# Nanobody replacements against a WXG100 protein from Thermoclostridium caenicola

The starting design was a 118-residue nanobody modelled with its three CDR loops against a helical face of the target, a WXG100-family protein from Thermoclostridium caenicola.

Target sequence: MKMHVDPDRIEELGRQLKNFSYNIEDMYQYVYNMVTRLVETVEAKYHESYVRANTRALKEALGRLRNNTETAYRNLQDLAMFAINSASGYREKEYQIANRSRKTHWKHRNR

Starting nanobody: QVQLQESGGGLVQAGGSLRLSCAASGSIFSFIIMGWYRQAPGKEREFVAAISIFGRTNYADSVKGRFTISRDNAKNTVYLQMNSLKPEDTAVYYCAVLENPTYHAGYWGQGTQVTVSS

The two are predicted to dock like this:
Amino acid sequence: MKMHVDPDRIEELGRQLKNFSYNIEDMYQYVYNMVTRLVETVEAKYHESYVRANTRALKEALGRLRNNTETAYRNLQDLAMFAINSASGYREKEYQIANRSRKTHWKHRNR
Amino acid sequence: QVQLQESGGGLVQAGGSLRLSCAASGSIFSFIIMGWYRQAPGKEREFVAAISIFGRTNYADSVKGRFTISRDNAKNTVYLQMNSLKPEDTAVYYCAVLENPTYHAGYWGQGTQVTVSS
Repeated sequence: MKMHVDPDRIEELGRQLKNFSYNIEDMYQYVYNMVTRLVETVEAKYHESYVRANTRALKEALGRLRNNTETAYRNLQDLAMFAINSASGYREKEYQIANRSRKTHWKHRNR
Repeated sequence: QVQLQESGGGLVQAGGSLRLSCAASGSIFSFIIMGWYRQAPGKEREFVAAISIFGRTNYADSVKGRFTISRDNAKNTVYLQMNSLKPEDTAVYYCAVLENPTYHAGYWGQGTQVTVSS
């Protein structure tokens, strides 16, 4: 284990957050399919204006859900990328520390 | 109830580029995953690319790195930018609305011919 940061673990968490954002998108797709199939079924069977008003309200609610879900999706994507980029930064810093130590040791021994 | 209208096909020399467009009309609920398929003469229709409502993309291996799918949700339009075209890309290209998670098409457009000459 590295001193107090494990870049591999941070990167893994980033990948898990990205996969979770895909699950949120898939869940919205499931809800979308359920609601649209319901609307199509109801509108095919019933032709009264109040039915169209009710299904219009459902479509509008689905639209609001889409916007909220997309915001959550993008925030999770941003968090995932932040974690992945942070892991890369920690690895670079560790490489430079190890390389500088190795060069210093080599230079000392090679007189 | 969904109408898909492709455009942008044509004749282009190998190495060239084309941009296909697909405008969707009808029920807004039909446009959540959109994509492209193609069918060359004597071959089965094959998947090319898909894009989800939030912009997640998937590509066939044969077009990765050469084709880019994008969408404009305000216009209910999906685009396929095709670069570095090869004669084997010659086909009728179909816009599609796809079902998650299988990415099987539920609705098809009329198709647009793309011909890549040597």

All structures and effects described here came from computation, with nothing measured experimentally. Numbering is sequential along each chain and follows no antibody scheme.

In CDR1, Phe29 and Ser30 made backbone hydrogen bonds to target Tyr32, while Ile32 and Ile33 lay against target Gln29. In CDR2, Ser52 hydrogen-bonded to target Glu25, Ile53 touched target Arg66, and Phe54 sat among target Glu25, Thr69, Glu70 and Tyr73. Nanobody Arg56 formed salt bridges with target Glu25 and Asp26, and Asn100 in CDR3 hydrogen-bonded to that same aspartate.

## Isoleucine 33 to tyrosine

This CDR1 replacement left predicted affinity about the same. Tyrosine kept the contact with target Gln29 and added a hydrogen bond to target Asp26. An exposed hydrogen bond may gain little, since both partners must give up water to form it.

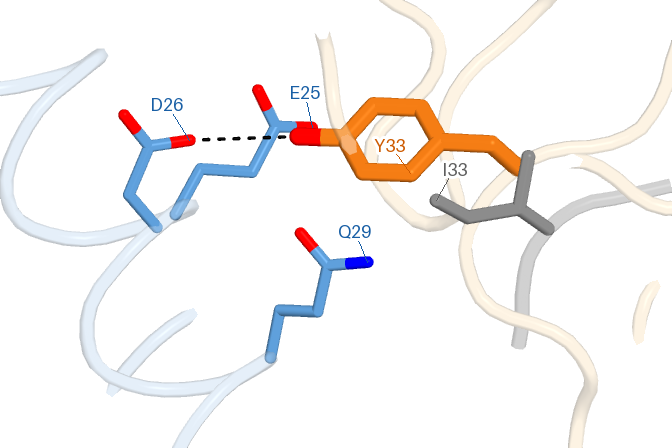
Isoleucine 33 to tyrosine near target Glu25, Asp26 and Gln29, with the old side chain gray, the new one orange and target residues blue. Here and below, any dashes link polar atoms that lie close in one sampled model; the text goes by what most predictions agree on, which may be fewer bonds.

## Asparagine 100 to tyrosine

With tyrosine in CDR3, predicted affinity rose. Asparagine had bonded to target Asp26 and touched Gln29, whereas tyrosine lay across Asp26, Gln29 and Tyr30 and made a backbone hydrogen bond to target Asn33. Nanobody Ile53 and Phe54 also gained contact with target Tyr28, while Ile32 lost it and Arg56 lost its salt bridge to target Asp26.

The ring's broader coverage of the helix probably outweighed those losses. This became the best design so far.

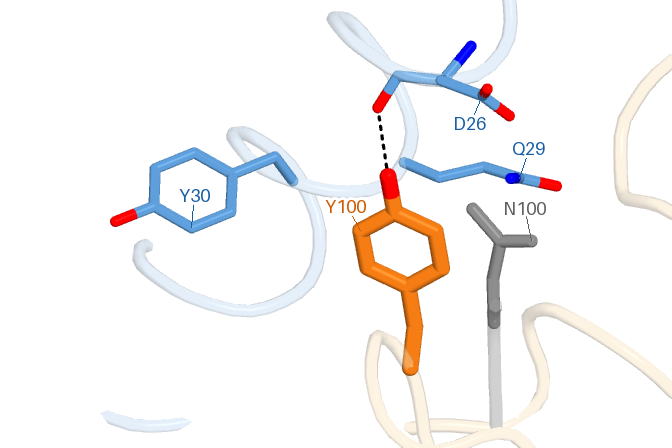
Asparagine 100 to tyrosine beside target Asp26, Gln29 and Tyr30.

## Serine 27 to aspartate, phenylalanine 29 to leucine, serine 52 to arginine and tyrosine 100 to isoleucine

This candidate ranked worse. Neither Asp27 nor Leu29 held a steady contact, although Phe29 had reached target Tyr32, Thr36, Val39, Glu40 and Lys59. Arg52 traded the hydrogen bond to target Glu25 for packing there and a salt bridge to Asp26, and Ile100 retained only target Gln29. Losing two aromatic contact patches is a plausible cause, but the four effects could not be separated.

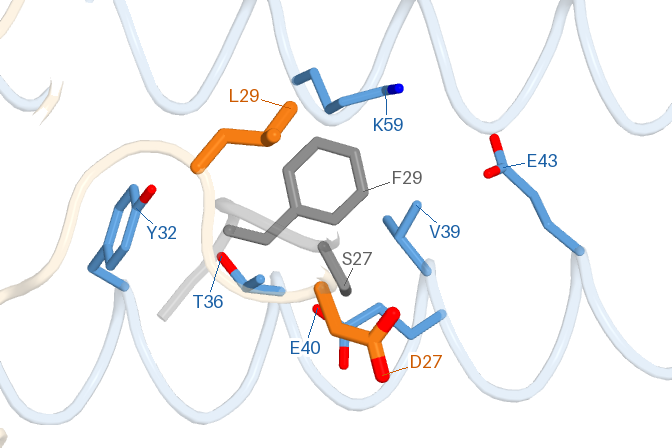
Phenylalanine 29 to leucine and serine 27 to aspartate, with target Tyr32, Thr36, Val39, Glu40 and Lys59.

## Phenylalanine 31 to aspartate

Aspartate at this CDR1 position gave a better predicted binder. Phenylalanine had made no stable contact, but aspartate rested against target Tyr32 and formed a salt bridge with target Arg66. Nanobody Ser30 gained a backbone hydrogen bond to that arginine, while Phe29 left target Thr36 and Lys59.

Exchanging an unused hydrophobic group for a complementary charge likely helped. The replacement was carried forward alongside Tyr100.

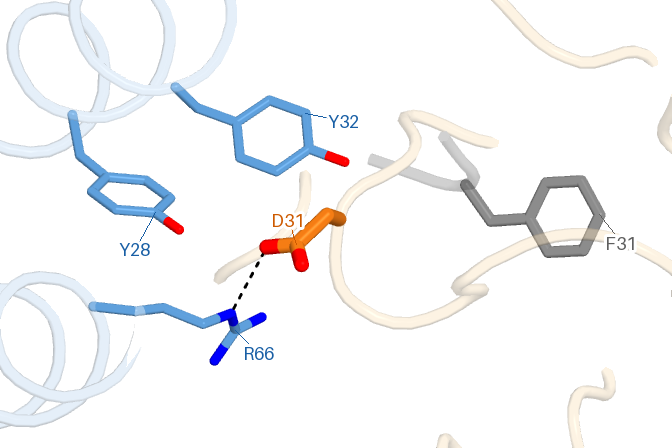
Phenylalanine 31 to aspartate near target Tyr28, Tyr32 and Arg66, with the old binder laid onto the new pose.

## Isoleucine 32 to asparagine

The ranking held steady with this replacement. Nanobody Ile32 no longer had a persistent target contact, and asparagine made none either, which probably explains why polarity mattered little here. The candidate was not kept.

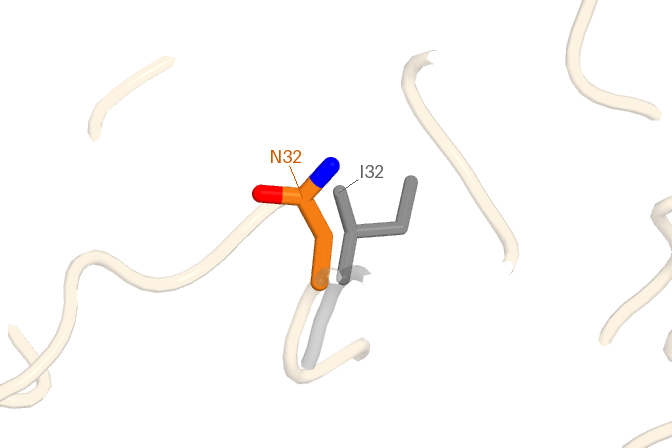
Isoleucine 32 to asparagine, with no target residue close enough to draw.

## Serine 30 to alanine, phenylalanine 54 to valine, arginine 56 to lysine and tyrosine 100 to glutamate

Predicted affinity fell sharply for this combination. The model could not place the nanobody reliably, so the new contacts are unknown. The candidate removed both the Phe54 and Tyr100 rings, which had covered much of the site, but no single replacement can be blamed.

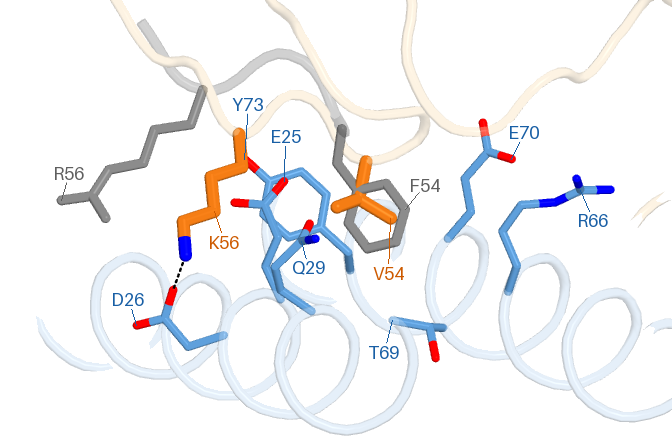
Phenylalanine 54 to valine and arginine 56 to lysine, with target Glu25, Asp26, Arg66, Glu70 and Tyr73.

## Phenylalanine 29 to valine

Valine here made a poorer predicted binder. Neither side chain touched the target consistently, so direct contacts do not explain the result. Nanobody Ser30 switched its backbone bond from target Arg66 to Tyr32, and Tyr100 lost a hydrogen bond to the backbone of target Asp26. Phenylalanine may help hold CDR1 in shape.

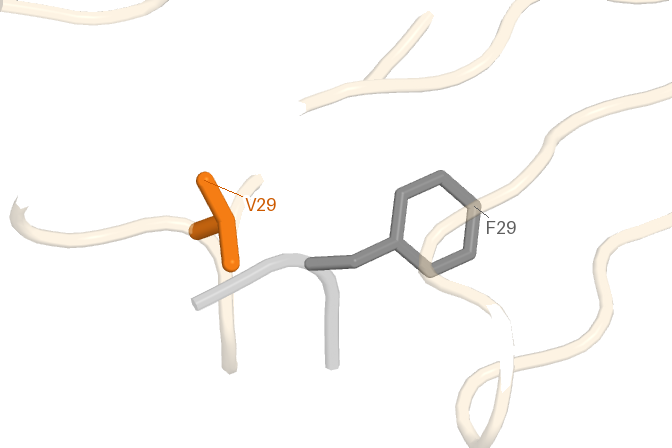
Phenylalanine 29 to valine, with no target residue within drawing range.

## Isoleucine 33 to proline

Proline left the ranking essentially unchanged and was not adopted. Both residues only grazed target Gln29, though nanobody Tyr100 lost its backbone bond to target Asn33. As with tyrosine earlier, position 33 appeared tolerant.

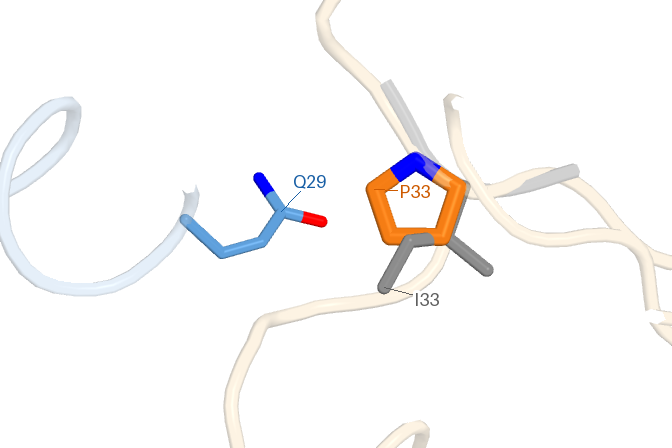
Isoleucine 33 to proline beside target Gln29.

## Serine 52 to threonine

Predicted affinity neither rose nor fell appreciably with threonine. Its hydroxyl preserved the hydrogen bond to target Glu25, and the larger side chain added some packing there, apparently to little effect. Serine stayed in the best design so far.

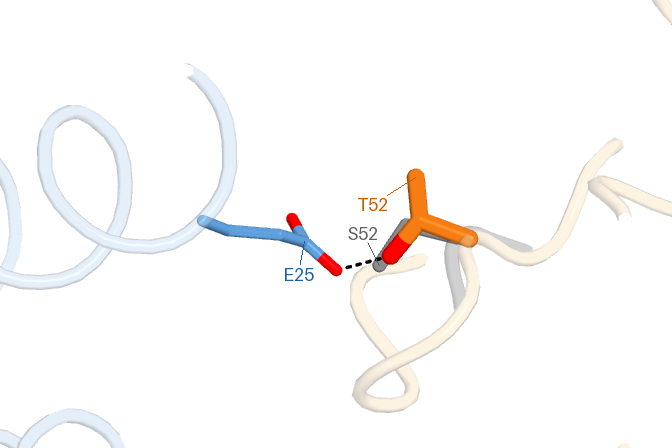
Serine 52 to threonine beside target Glu25.

## Isoleucine 53 to leucine

This CDR2 replacement ranked worse. Isoleucine had fitted against target Glu25, Tyr28 and Gln29, while leucine kept only the Tyr28 packing and made a backbone hydrogen bond to Glu25. The two are the same size, so isoleucine's branching close to the backbone probably suits this surface better.

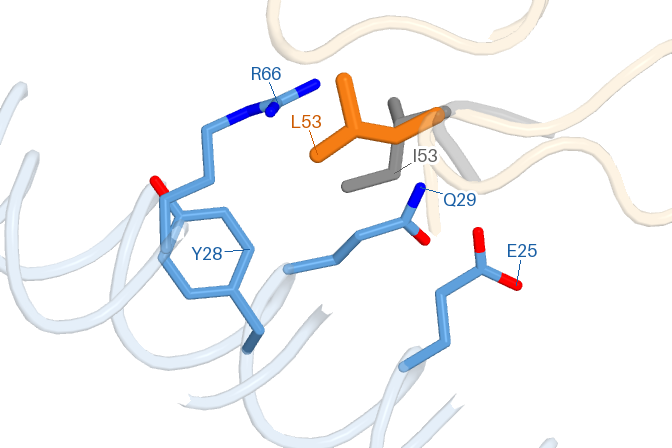
Isoleucine 53 to leucine among target Glu25, Tyr28, Gln29 and Arg66.

## Aspartate 31 to glycine, isoleucine 33 to arginine, phenylalanine 54 to leucine and tyrosine 100 to lysine

Together these gave a far poorer predicted binder. No trustworthy pose emerged. The candidate discarded the charge that paired with target Arg66 and both major contact rings, which could account for the drop without showing which loss mattered most.

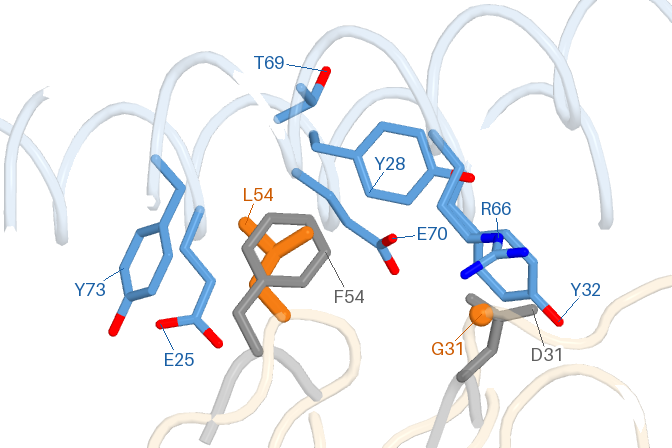
Phenylalanine 54 to leucine and aspartate 31 to glycine, with target Glu25, Tyr28, Tyr32, Arg66 and Tyr73.

## Isoleucine 33 to valine, phenylalanine 54 to leucine, tyrosine 100 to histidine and tyrosine 103 to methionine

Predicted affinity decreased greatly with these replacements. Leu54 kept the backbone bonds to target Glu25 and Arg74 but lost phenylalanine's contacts with Tyr28, Arg66 and Thr69. His100 and Met103 had no lasting contacts, although Tyr103 had only brushed target Asp26. Val33 settled against target Gln29. Reduced coverage at positions 54 and 100 is the likeliest explanation, though neither was isolated here.

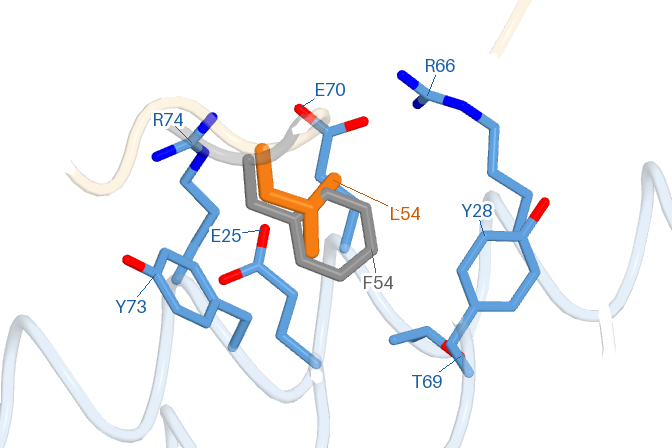
Phenylalanine 54 to leucine among target Glu25, Tyr28, Arg66, Thr69, Glu70, Tyr73 and Arg74.

## Tyrosine 100 to proline

On its own, this replacement lowered predicted affinity. Proline touched only target Gln29, giving up tyrosine's contacts with Asp26, Tyr30 and Asn33. Nanobody Phe29 regained target Tyr32 and Thr36, evidently without compensating. Proline's small ring probably cannot span this patch, and its backbone nitrogen cannot donate a hydrogen bond.

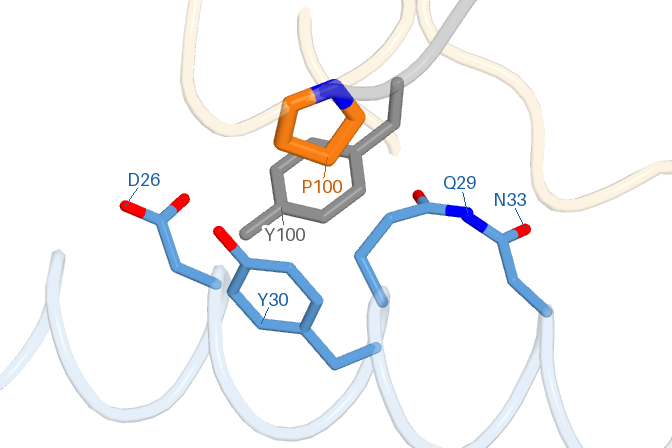
Tyrosine 100 to proline near target Asp26, Gln29, Tyr30 and Asn33.

## Serine 52 to glycine

The glycine candidate ranked worse. Without a hydroxyl, it lost the hydrogen bond to target Glu25 and made only marginal contact. Since threonine was tolerated, a small hydrogen-bond donor seems to be what this carboxylate needs.

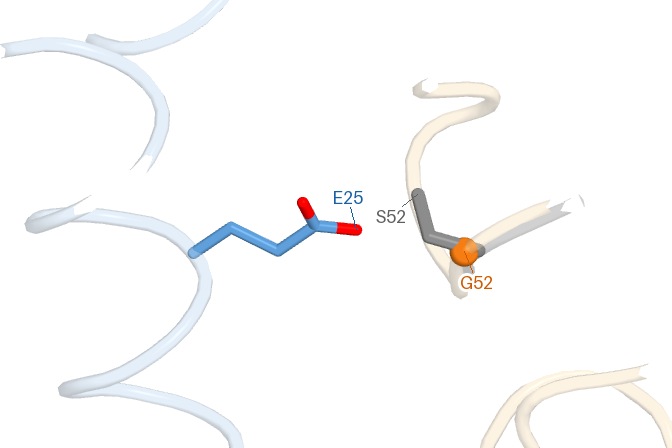
Serine 52 to glycine beside target Glu25.

## Serine 30 to proline

Predicted affinity fell with proline at this CDR1 position. Serine's backbone bond to target Arg66 disappeared, leaving only a faint contact with target Tyr32. Proline restricts the backbone and may have prevented the geometry that bond required.

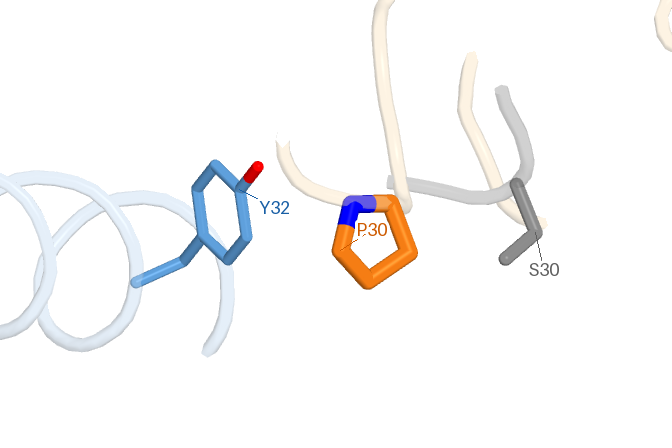
Serine 30 to proline near target Tyr32, with the old binder laid onto the new pose.

## Serine 30 to arginine, isoleucine 32 to asparagine, isoleucine 33 to proline and serine 52 to threonine

Predicted affinity increased for this combination. Arg30 kept the backbone bond to target Arg66 and also lay against it, despite their like charges. Asn32 stayed clear of the target, Pro33 skimmed target Gln29, and Thr52 bonded to and packed against target Glu25. Nanobody Asp31 gained a backbone bond to target Gln29.

Arginines can stack, and nearby Asp31 may have offset the repulsion. The other three replacements had each been neutral alone, which points toward Arg30, but it was never tested alone and the effect could be cooperative. All four were carried forward.

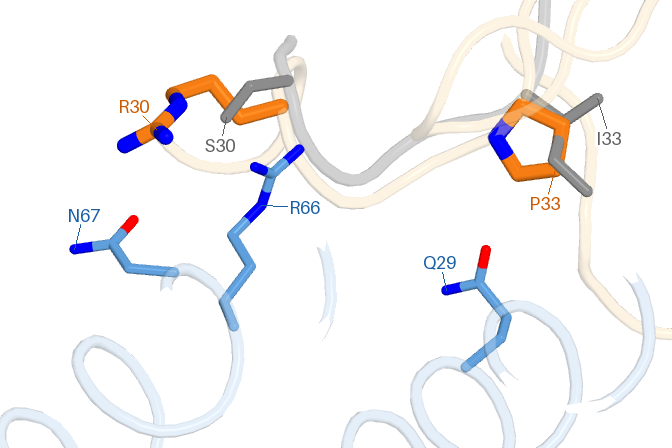
Serine 30 to arginine and isoleucine 33 to proline, with target Gln29, Arg66 and Asn67.

## Aspartate 31 to leucine, isoleucine 53 to phenylalanine, phenylalanine 54 to methionine and tyrosine 100 to glycine

This candidate ranked far worse. Its placement was too uncertain to assign contacts. It altered four major contact residues at once, including the salt-bridge partner of target Arg66, so their individual costs are unknown.

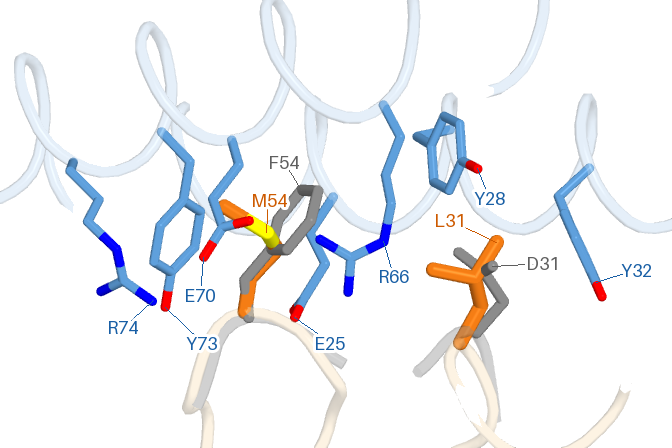
Phenylalanine 54 to methionine and aspartate 31 to leucine near target Glu25, Tyr32, Arg66 and Tyr73, with the variant laid onto the earlier design's pose.

## Isoleucine 53 to leucine, with Arg30 present

In the updated design, leucine gave a poorer predicted binder. It lost packing on target Glu25 and Gln29, kept Tyr28, and gained Arg66 and a backbone bond to Glu25. Meanwhile, nanobody Phe54 lost target Tyr28 and Arg66, suggesting that leucine disturbed its neighbor's fit.

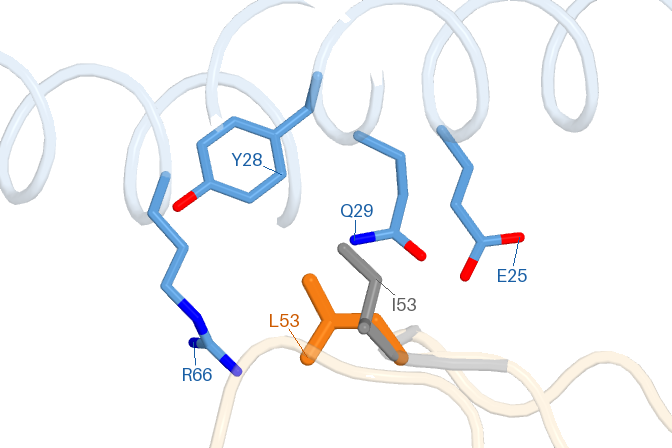
Isoleucine 53 to leucine with target Glu25, Tyr28, Gln29 and Arg66.

## Tyrosine 100 to glutamate

Glutamate in CDR3 decreased predicted affinity. It kept none of tyrosine's contacts with target Asp26, Gln29, Tyr30 and Asn33. Beyond the loss of the ring, a negative charge near that aspartate was probably unfavorable.

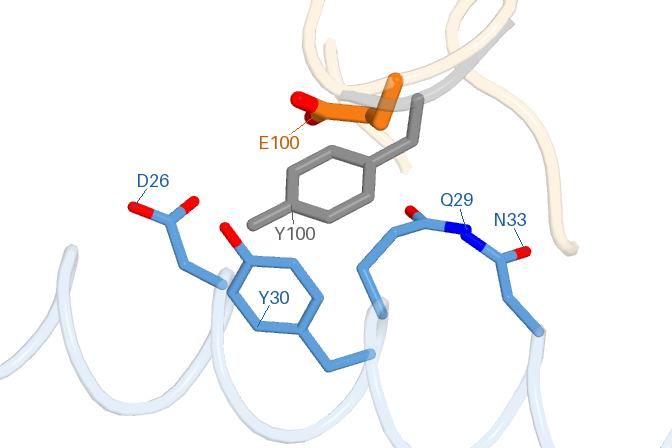
Tyrosine 100 to glutamate near target Asp26, Gln29, Tyr30 and Asn33.

## The final design and what the target wants

The best design overall carried Arg30, Asp31, Asn32, Pro33, Thr52 and Tyr100. It ranked far better than the start, and its predicted interface was moderately confident.

Final nanobody: QVQLQESGGGLVQAGGSLRLSCAASGSIFRDNPMGWYRQAPGKEREFVAAITIFGRTNYADSVKGRFTISRDNAKNTVYLQMNSLKPEDTAVYYCAVLEYPTYHAGYWGQGTQVTVSS

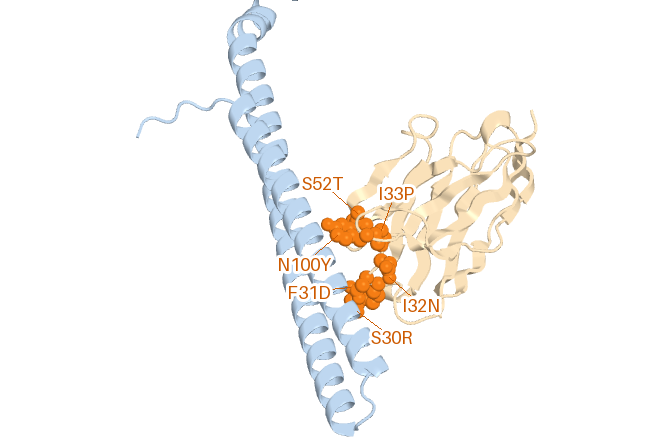
The whole final complex, with the target pale blue, the nanobody pale orange and side chains that differ from the start as orange spheres.

The predictions favor a tyrosine at nanobody position 100 spanning target Asp26, Gln29 and Tyr30, and an aspartate at 31 pairing with target Arg66. In CDR2, they favor a small hydroxyl residue at 52 for target Glu25 and isoleucine at 53 against target Glu25, Tyr28 and Gln29. Nanobody Phe54 made the broadest contacts, bridging the target's Glu25 and Tyr73 helices, and looks worth keeping, although it was only replaced in combinations.

Nanobody position 30 appears to need a backbone that can bond to target Arg66, with arginine possibly adding useful packing, while positions 32 and 33 tolerated the replacements tried singly. The predictions argue against valine at 29, proline at 30, glycine at 52, leucine at 53, and proline or glutamate at 100, and most strongly against candidates that replace Phe54 and Tyr100 together.